User: A phenylalanine sits on a helix of this target site, with a tryptophan, a tyrosine and a run of charged residues nearby. The target is an NTP pyrophosphohydrolase MazG-like domain-containing protein from Bacilli.

Its sequence, possibly a single domain, is: MSNLKDHQAWLKEFYEGRGWYQYPTFIHLNFVTEEVGELSRAVRTLEIGRDHPGEAKKTHEELMDNLEEELADVLDQVLMISSKYDVNPETLLKRSEVKLTKRFKPLEKSVTSSSKI

The starting minibinder, of 92 residues, is: GEAERRQLRLELRFVAASQRLNGTEQRGFDPGVDLDAELAELKSILAELQSLQAEDDGRYADHLAKRIDKARKLIAGVREDQREAAEEARQS

Predicted structure:
Amino acid sequence: MSNLKDHQAWLKEFYEGRGWYQYPTFIHLNFVTEEVGELSRAVRTLEIGRDHPGEAKKTHEELMDNLEEELADVLDQVLMISSKYDVNPETLLKRSEVKLTKRFKPLEKSVTSSSKI
Amino acid sequence: GEAERRQLRLELRFVAASQRLNGTEQRGFDPGVDLDAELAELKSILAELQSLQAEDDGRYADHLAKRIDKARKLIAGVREDQREAAEEARQS
């Protein structure tokens, strides 16, 4: 079982073997923006049906598989940029959790409709 | 040095072409988009990507090939949309 840190290390080696890791960071940032575009299209296709001209219709299973691929691609590019700056994925998770906890009040328990959990 | 500056210019052009291509995909969600303008933009992007492919020393080969293929598919799609719009206009 791989965690984010192990995957980041594996991904760095994978990129190094292909000569991709050495690209300037702004190239990797460009990859992020492109993968976000792909993810946006995958979500739109799932929600509305038609993605773009010339593509054959896909089953729901194929659309979900594509969505997972695009999510993974965005994650990979973020991990690569983090690697270039020696940022551990756990640091990113902690920073997010600390920020959100500090900026927003804890939710009060619902006394009405949210009792199922 | 000079080789490093030349490489940086190529890389900045690659990023710019990539961003232009991404922009066309974003506008593809807008049914009111000017199809003639989009076709012209896509052809310009394809020409730039092909020029980059010719200048690149193989460092970006996989990434350029992928984007050239995408640009070609998008061009075909816009041409199909243009044909459909023309057909609909005749039937109105």

How do they meet?

Advisor: Every structure and binding outcome here comes from computation, and none is measured. That phenylalanine is target F26, surrounded by L8, E11, L12 and V15 of the binder's first helix. Binder Y60 and H63 lie against target Y23, while binder E25, R67 and K70 form salt bridges with target R41, E34 and E38, respectively.

User: What does F29W/H63K/K70E do in the first round?

Advisor: It is predicted to bind far more weakly than the start. Originally, binder F29 rests on target R41 and R44, and binder H63 sits among target W20, Y23 and F31. The variant has no reliable placement. An acid at binder position 70 could repel target E38, but the three mutations cannot be judged separately.

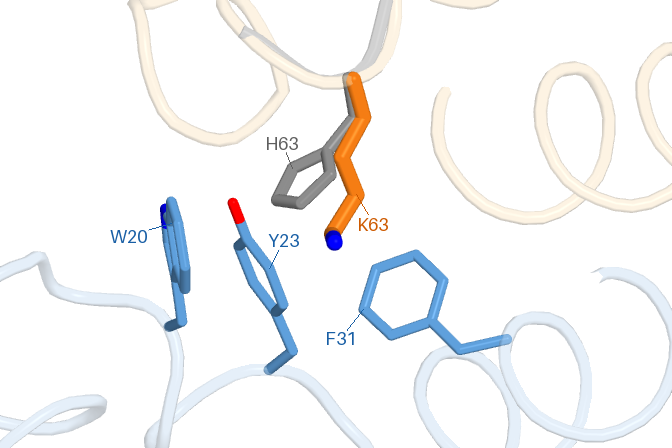
Binder H63K is shown with target W20, Y23 and F31, with the old side chain gray, the new one orange and target residues blue. In every panel, a dashed line is a polar contact in that particular model; a bond that most other predictions lack is treated as absent in the text.

User: What about L10F/E25K/S51A?

Advisor: It comes out level with the start, which remains the running best. Binder E25, on the first helix, pairs with target R41 but lies near the like-charged E38. Lysine bridges to that glutamate instead, while binder K70 loses its own bridge to it, so the changes may cancel. Binder positions 10 and 51 make no lasting contact either way.

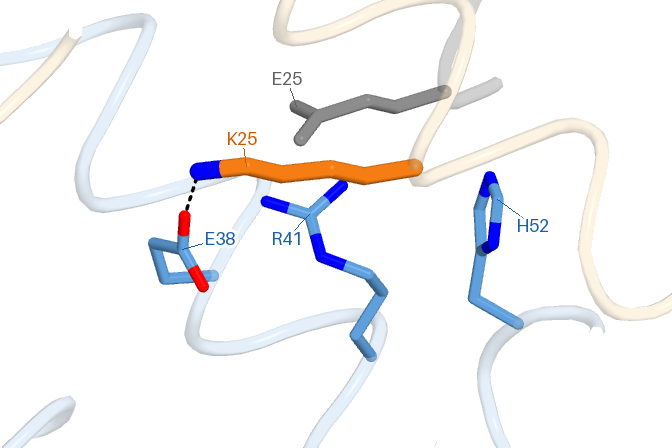
Binder E25K appears with target E38, R41 and H52.

User: And E11K on its own?

Advisor: It is computed to be strongly unfavorable. Binder E11 nestles against target P24, F26 and I27, and with lysine there the binder finds no dependable position. The glutamate has no salt bridge to lose, so its fit or its charge may matter in a way the contacts do not resolve.

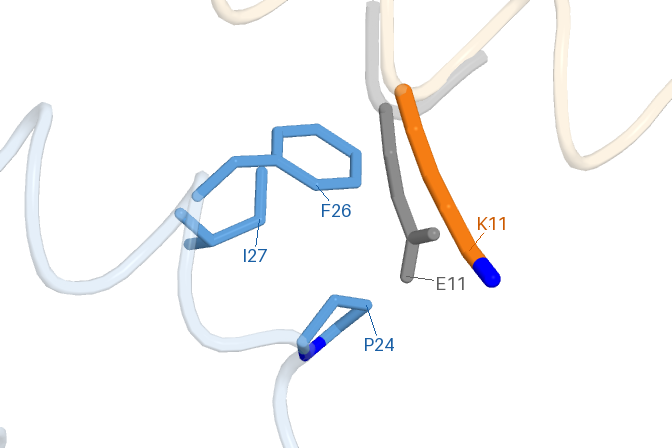
Binder E11K is drawn beside target P24, F26 and I27.

User: How does F29R/K70T/G77A fare?

Advisor: Predicted binding is about unchanged, and the start stays. Where binder F29 lies against target R41 and R44, arginine only grazes R44. Binder T70 gives up the salt bridge to target E38, and position 77 stays out of contact. The contacts do not explain why these losses cost so little.

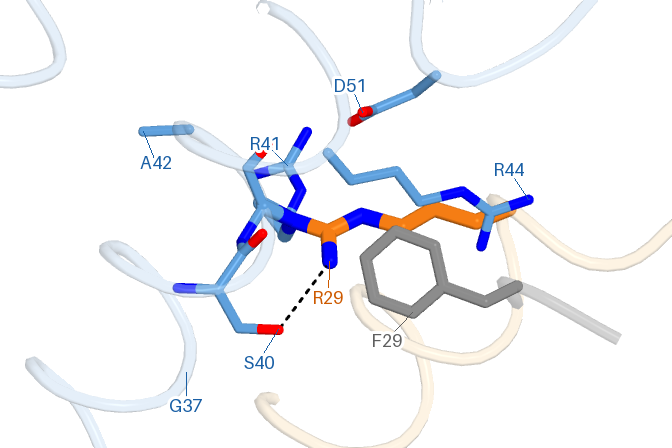
Binder F29R is shown with target residues including R41 and R44.

User: What happens with N22D/D62E/H63F?

Advisor: It ties with the start in the prediction and is not kept. On the binder's third helix, F63 loses histidine's hydrogen bond to target Y23 but still packs among W20, Y23 and F31, suggesting that another ring can serve there. Binder E62 settles against target W20, and binder D22, like the asparagine, only skims the surface. Elsewhere, binder K66 gains a bridge to target E34, while binder F14 loses its packing.

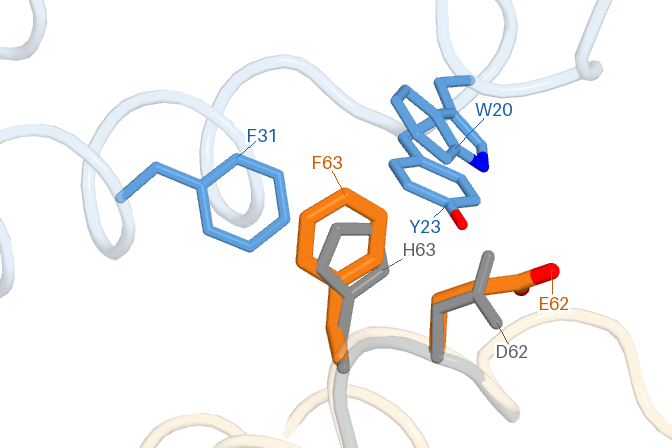
Binder H63F and D62E appear with target W20, Y23 and F31.

User: And G1S/E25Y/Q50E?

Advisor: The set is computed to be roughly neutral, so the start remains. Binder Y25 lies against target R41, giving up both the salt bridge and the like-charge approach to target E38, plausibly an even trade. Binder positions 1 and 50 have no stable contact before or after.

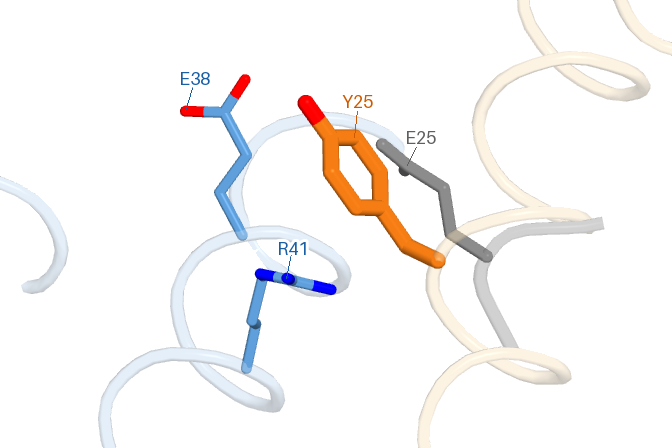
Binder E25Y is drawn with target E38 and R41.

User: What does G32P do?

Advisor: It is predicted to bind more tightly and becomes the running best. Neither glycine nor proline at this binder loop position holds a contact with the target. However, nearby binder D30 gains a salt bridge to target R44 and binder D81 meets target P53, although binder S18 loses its hydrogen bond to target N30. Proline restricts the backbone, so it may hold the loop in a useful shape.

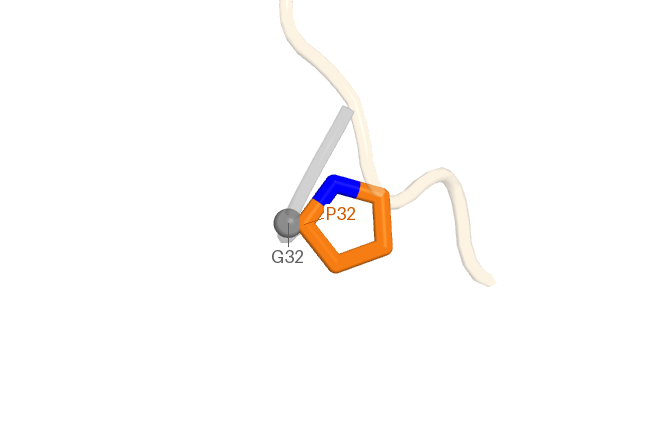
Binder G32P is shown with no target residue near enough to draw.

User: With P32 carried forward, how does E11S/F14S/F29H do?

Advisor: It comes out far behind the running best in the prediction. Binder E11 and F14 together cover target P24, F26, I27 and F31, and binder F29 leans on target R41 and R44. Serines are probably too short to cover that largely nonpolar patch, but the variant has no trustworthy pose in which to check.

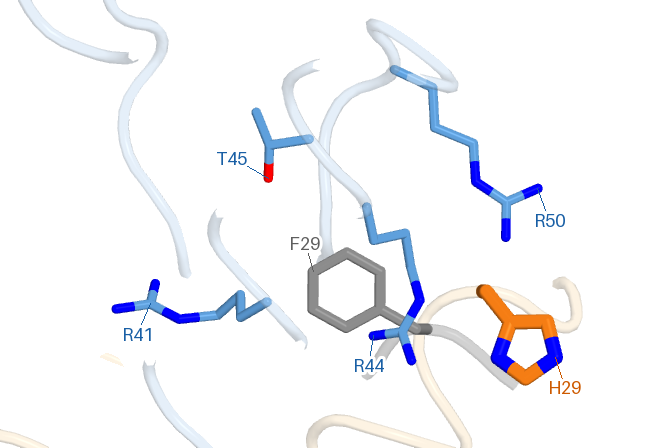
Binder F29H appears with target R41, R44, T45 and R50.

User: What about L12M/Q19T/F29E?

Advisor: It is predicted to bind much more weakly, with no settled pose. Beforehand, binder L12 touches target F26, and binder Q19 brushes target N30. Glutamate at binder position 29 might seem a match for target R41 and R44, but it removes a flat ring that arginines can lie against. Any of the three mutations could contribute.

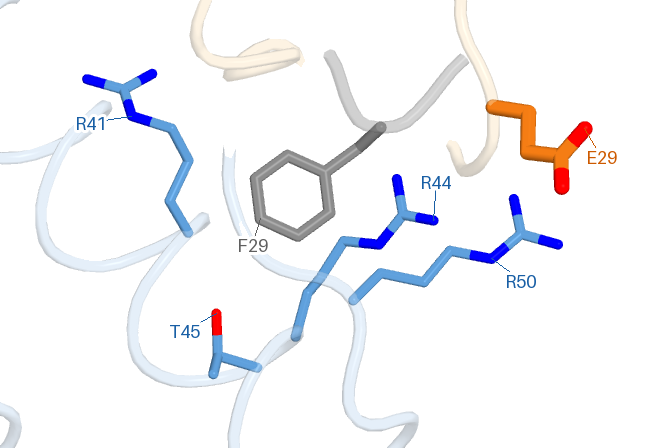
Binder F29E is drawn beside target R41, R44, T45 and R50.

User: And L8F/E25D/G77Q?

Advisor: This round is computed to be very unfavorable, and the binder's placement becomes uncertain. A ring replacing binder L8 could crowd target F26, and the shorter binder D25 might reach target R41 less easily. Glutamine also adds bulk where binder G77 skims target P53. None of these possibilities is isolated.

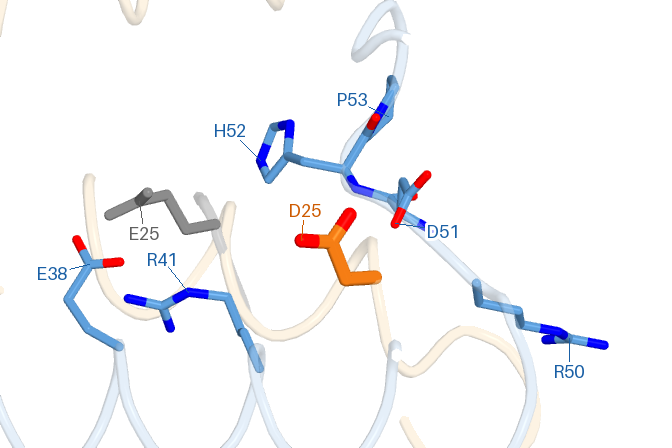
Binder E25D is shown with target residues including E38, R41 and H52.

User: How does E11M/E25L/Y60F turn out?

Advisor: It falls far behind in the prediction, without a reliable pose. Leucine cannot keep binder E25's salt bridge to target R41. Methionine removes the binder's charge beside target P24, F26 and I27, and binder Y60, which rests on target Y23 and I27, loses its hydroxyl. Making an interface more hydrophobic need not improve it.

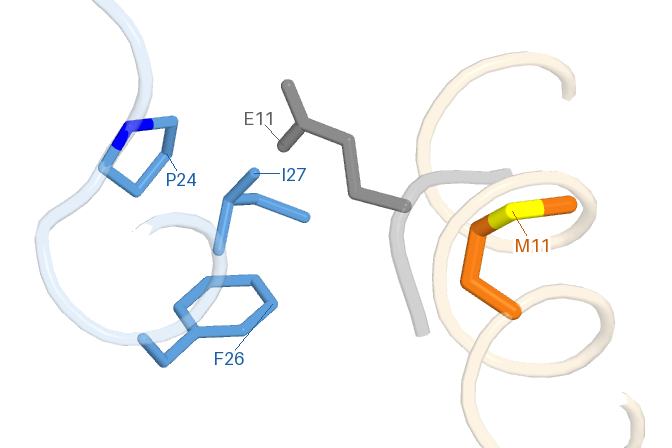
Binder E11M appears with target P24, F26 and I27.

User: What does E11Q/F29E/L74A give?

Advisor: Much weaker binding is predicted, and no clear arrangement emerges. Glutamine keeps roughly the shape of binder E11 without its charge. However, the binder also loses the F29 ring and trims L74, which touches target H52, so this round cannot show that the charge is what matters.

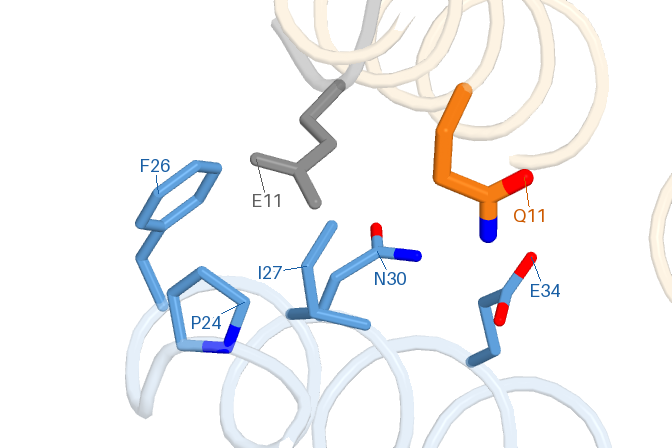
Binder E11Q is drawn with target residues including P24, F26 and I27.

User: And E11I/L74F/E80F?

Advisor: It is computed to be highly unfavorable, and the binder shifts on the target. Binder I11 meets target Y23, I27 and F31, leaving P24 and F26, and binder V15 also comes off target F26. Binder F74 merely grazes target E38 where leucine rests on H52, and binder position 80 loses its faint touch on target G54. Isoleucine may favor a different seat for the helix, though it does not change alone.

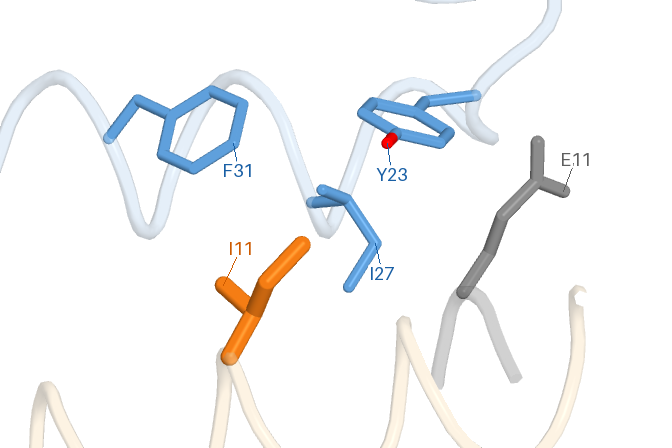
Binder E11I is shown beside target Y23, I27 and F31.

User: What about E25K by itself?

Advisor: It is predicted to bind far more weakly than the running best, with no dependable pose. Losing the salt bridge and putting a positive charge near target R41 looks like a cause, yet the same lysine is tolerated in the second round. That variant has binder G32, F10 and A51, so the effect seems to depend on the surrounding sequence.

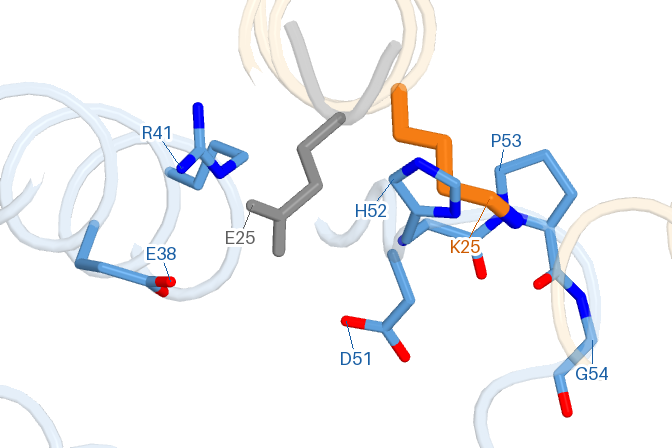
Binder E25K appears with target residues including E38, R41 and D51.

User: How does N22E/V33T/E84R do?

Advisor: It comes out ahead in the prediction, and all three mutations join P32 in the running best. Binder N22 only brushes target T33, E34 and G37, whereas the longer glutamate forms a salt bridge with target R41, despite lying near E38. On the third helix, binder R84 rests against target P53 and hydrogen-bonds to its backbone, where E84 has no lasting contact; binder D81 stops packing on that proline. Binder position 33 stays off the target. Either new contact could account for the gain.

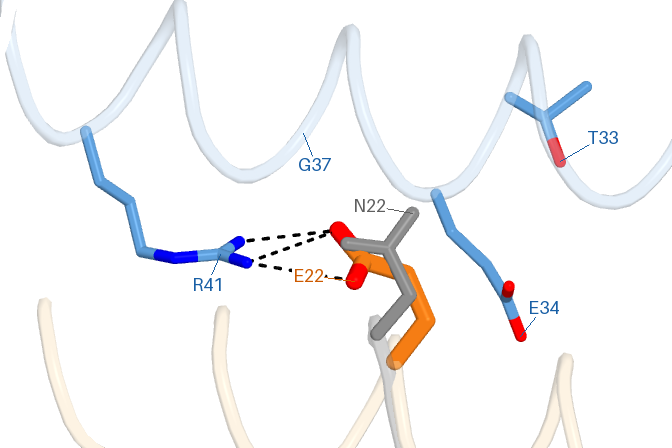
Binder N22E is drawn with target T33, E34, G37 and R41.

User: From there, what does E22K/R59K/D81S do?

Advisor: It is computed to be strongly unfavorable. Binder K22 bridges to target E38 in place of R41, while binder K70 loses its bridge to E38 and binder Q26 its hydrogen bond to R41. The lysines may be competing for one partner. Binder S81 also drops aspartate's hydrogen bond to target H52, whereas binder K59 keeps arginine's contacts with target Y23.

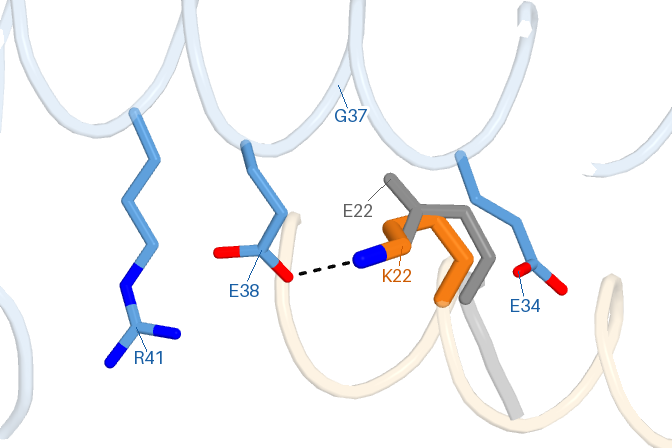
Binder E22K is shown with target E34, G37, E38 and R41.

User: And F14L/F29H/S92Q?

Advisor: The prediction puts it far behind the running best. Binder L14 scarcely reaches target I27, against which phenylalanine packs, and binder H29 loses the contacts with target R41, R44 and R50. Binder position 92 is clear of the target throughout. Lost packing at either phenylalanine is a plausible cause.

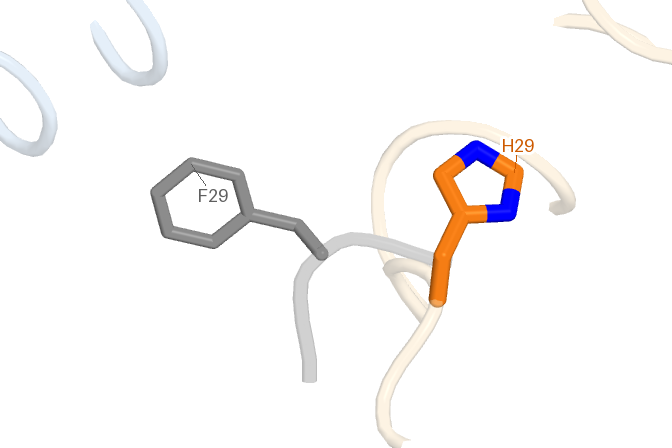
Binder F29H is shown in close-up.

User: What about P31K?

Advisor: Predicted binding stays about the same, and the mutation is not kept. Neither residue at this binder loop position makes a steady contact. Unlike its neighbor P32, this proline shows no clear advantage over the alternative tried.

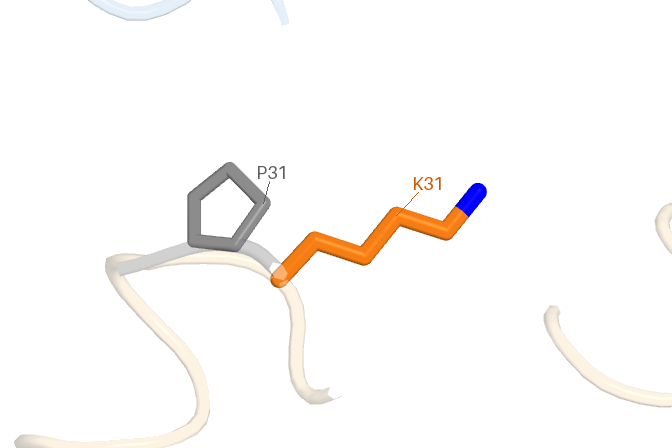
Binder P31K appears with no target residue near enough to draw.

User: How does E11W/E22W/H63M fare?

Advisor: It is predicted to bind much more weakly and cannot be placed reliably. Tryptophan may be too bulky for binder E11's spot against target P24, F26 and I27, and it cannot keep binder E22's salt bridge. Methionine lacks binder H63's ring and the nitrogens that can hydrogen-bond to target W20 and Y23. Their separate costs are unknown.

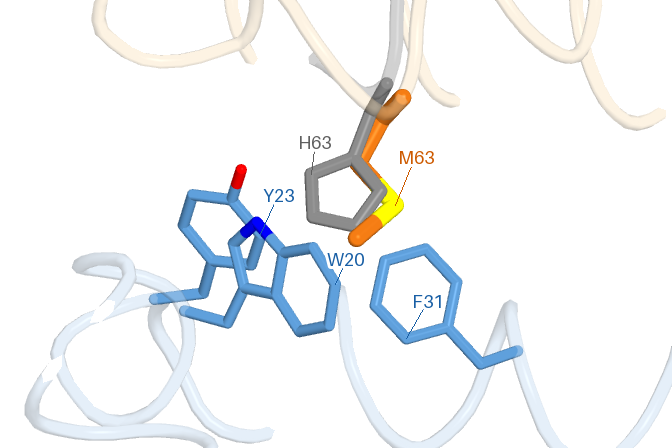
Binder H63M is drawn with target W20, Y23 and F31.

User: Which design is best overall?

Advisor: The one carrying N22E/G32P/V33T/E84R, which is predicted to bind more tightly than the start and has a confidently modelled interface.

Its sequence is: GEAERRQLRLELRFVAASQRLEGTEQRGFDPPTDLDAELAELKSILAELQSLQAEDDGRYADHLAKRIDKARKLIAGVREDQRRAAEEARQS

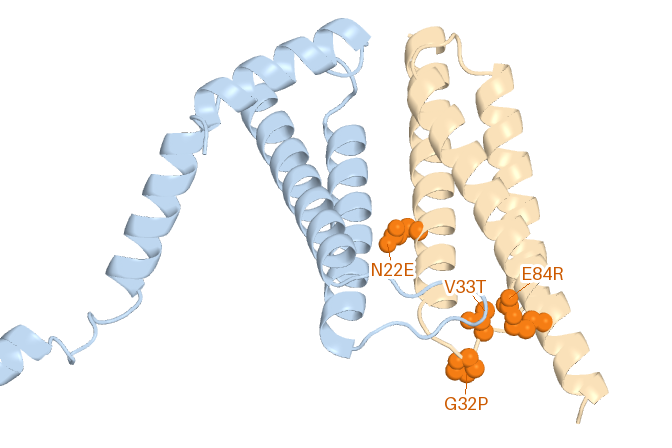
The whole final complex is shown with the target pale blue, the binder pale orange and side chains that differ from the start as orange spheres.

User: So what does this target want from a binder?

Advisor: The predictions favor a first helix that fits closely over target F26 and I27, using nonpolar binder L8, L12, F14 and V15 together with E11. Every variant replacing E11 falls far behind, although only lysine is tested alone. Target W20, Y23 and F31 appear to suit a ring at binder position 63, either histidine or phenylalanine, with binder Y60 alongside.

Around target R41 and R44, the favored design offers binder acids E22, E25 and D30 and the ring of F29, while binder R67 and K70 pair with target E34 and E38. Binder D81 and R84 add hydrogen bonds to the target loop at H52 and P53, and proline is favored at binder position 32 without any direct contact.

The predictions argue against replacing binder E11, shrinking F14, or putting lysine at binder position 22 or 25, though lysine at 25 is tolerated in one setting. At binder position 29, arginine is the only replacement that appears in a variant holding level. Most of these cautions rest on combined mutations, so they apply more firmly to the combinations than to any single residue.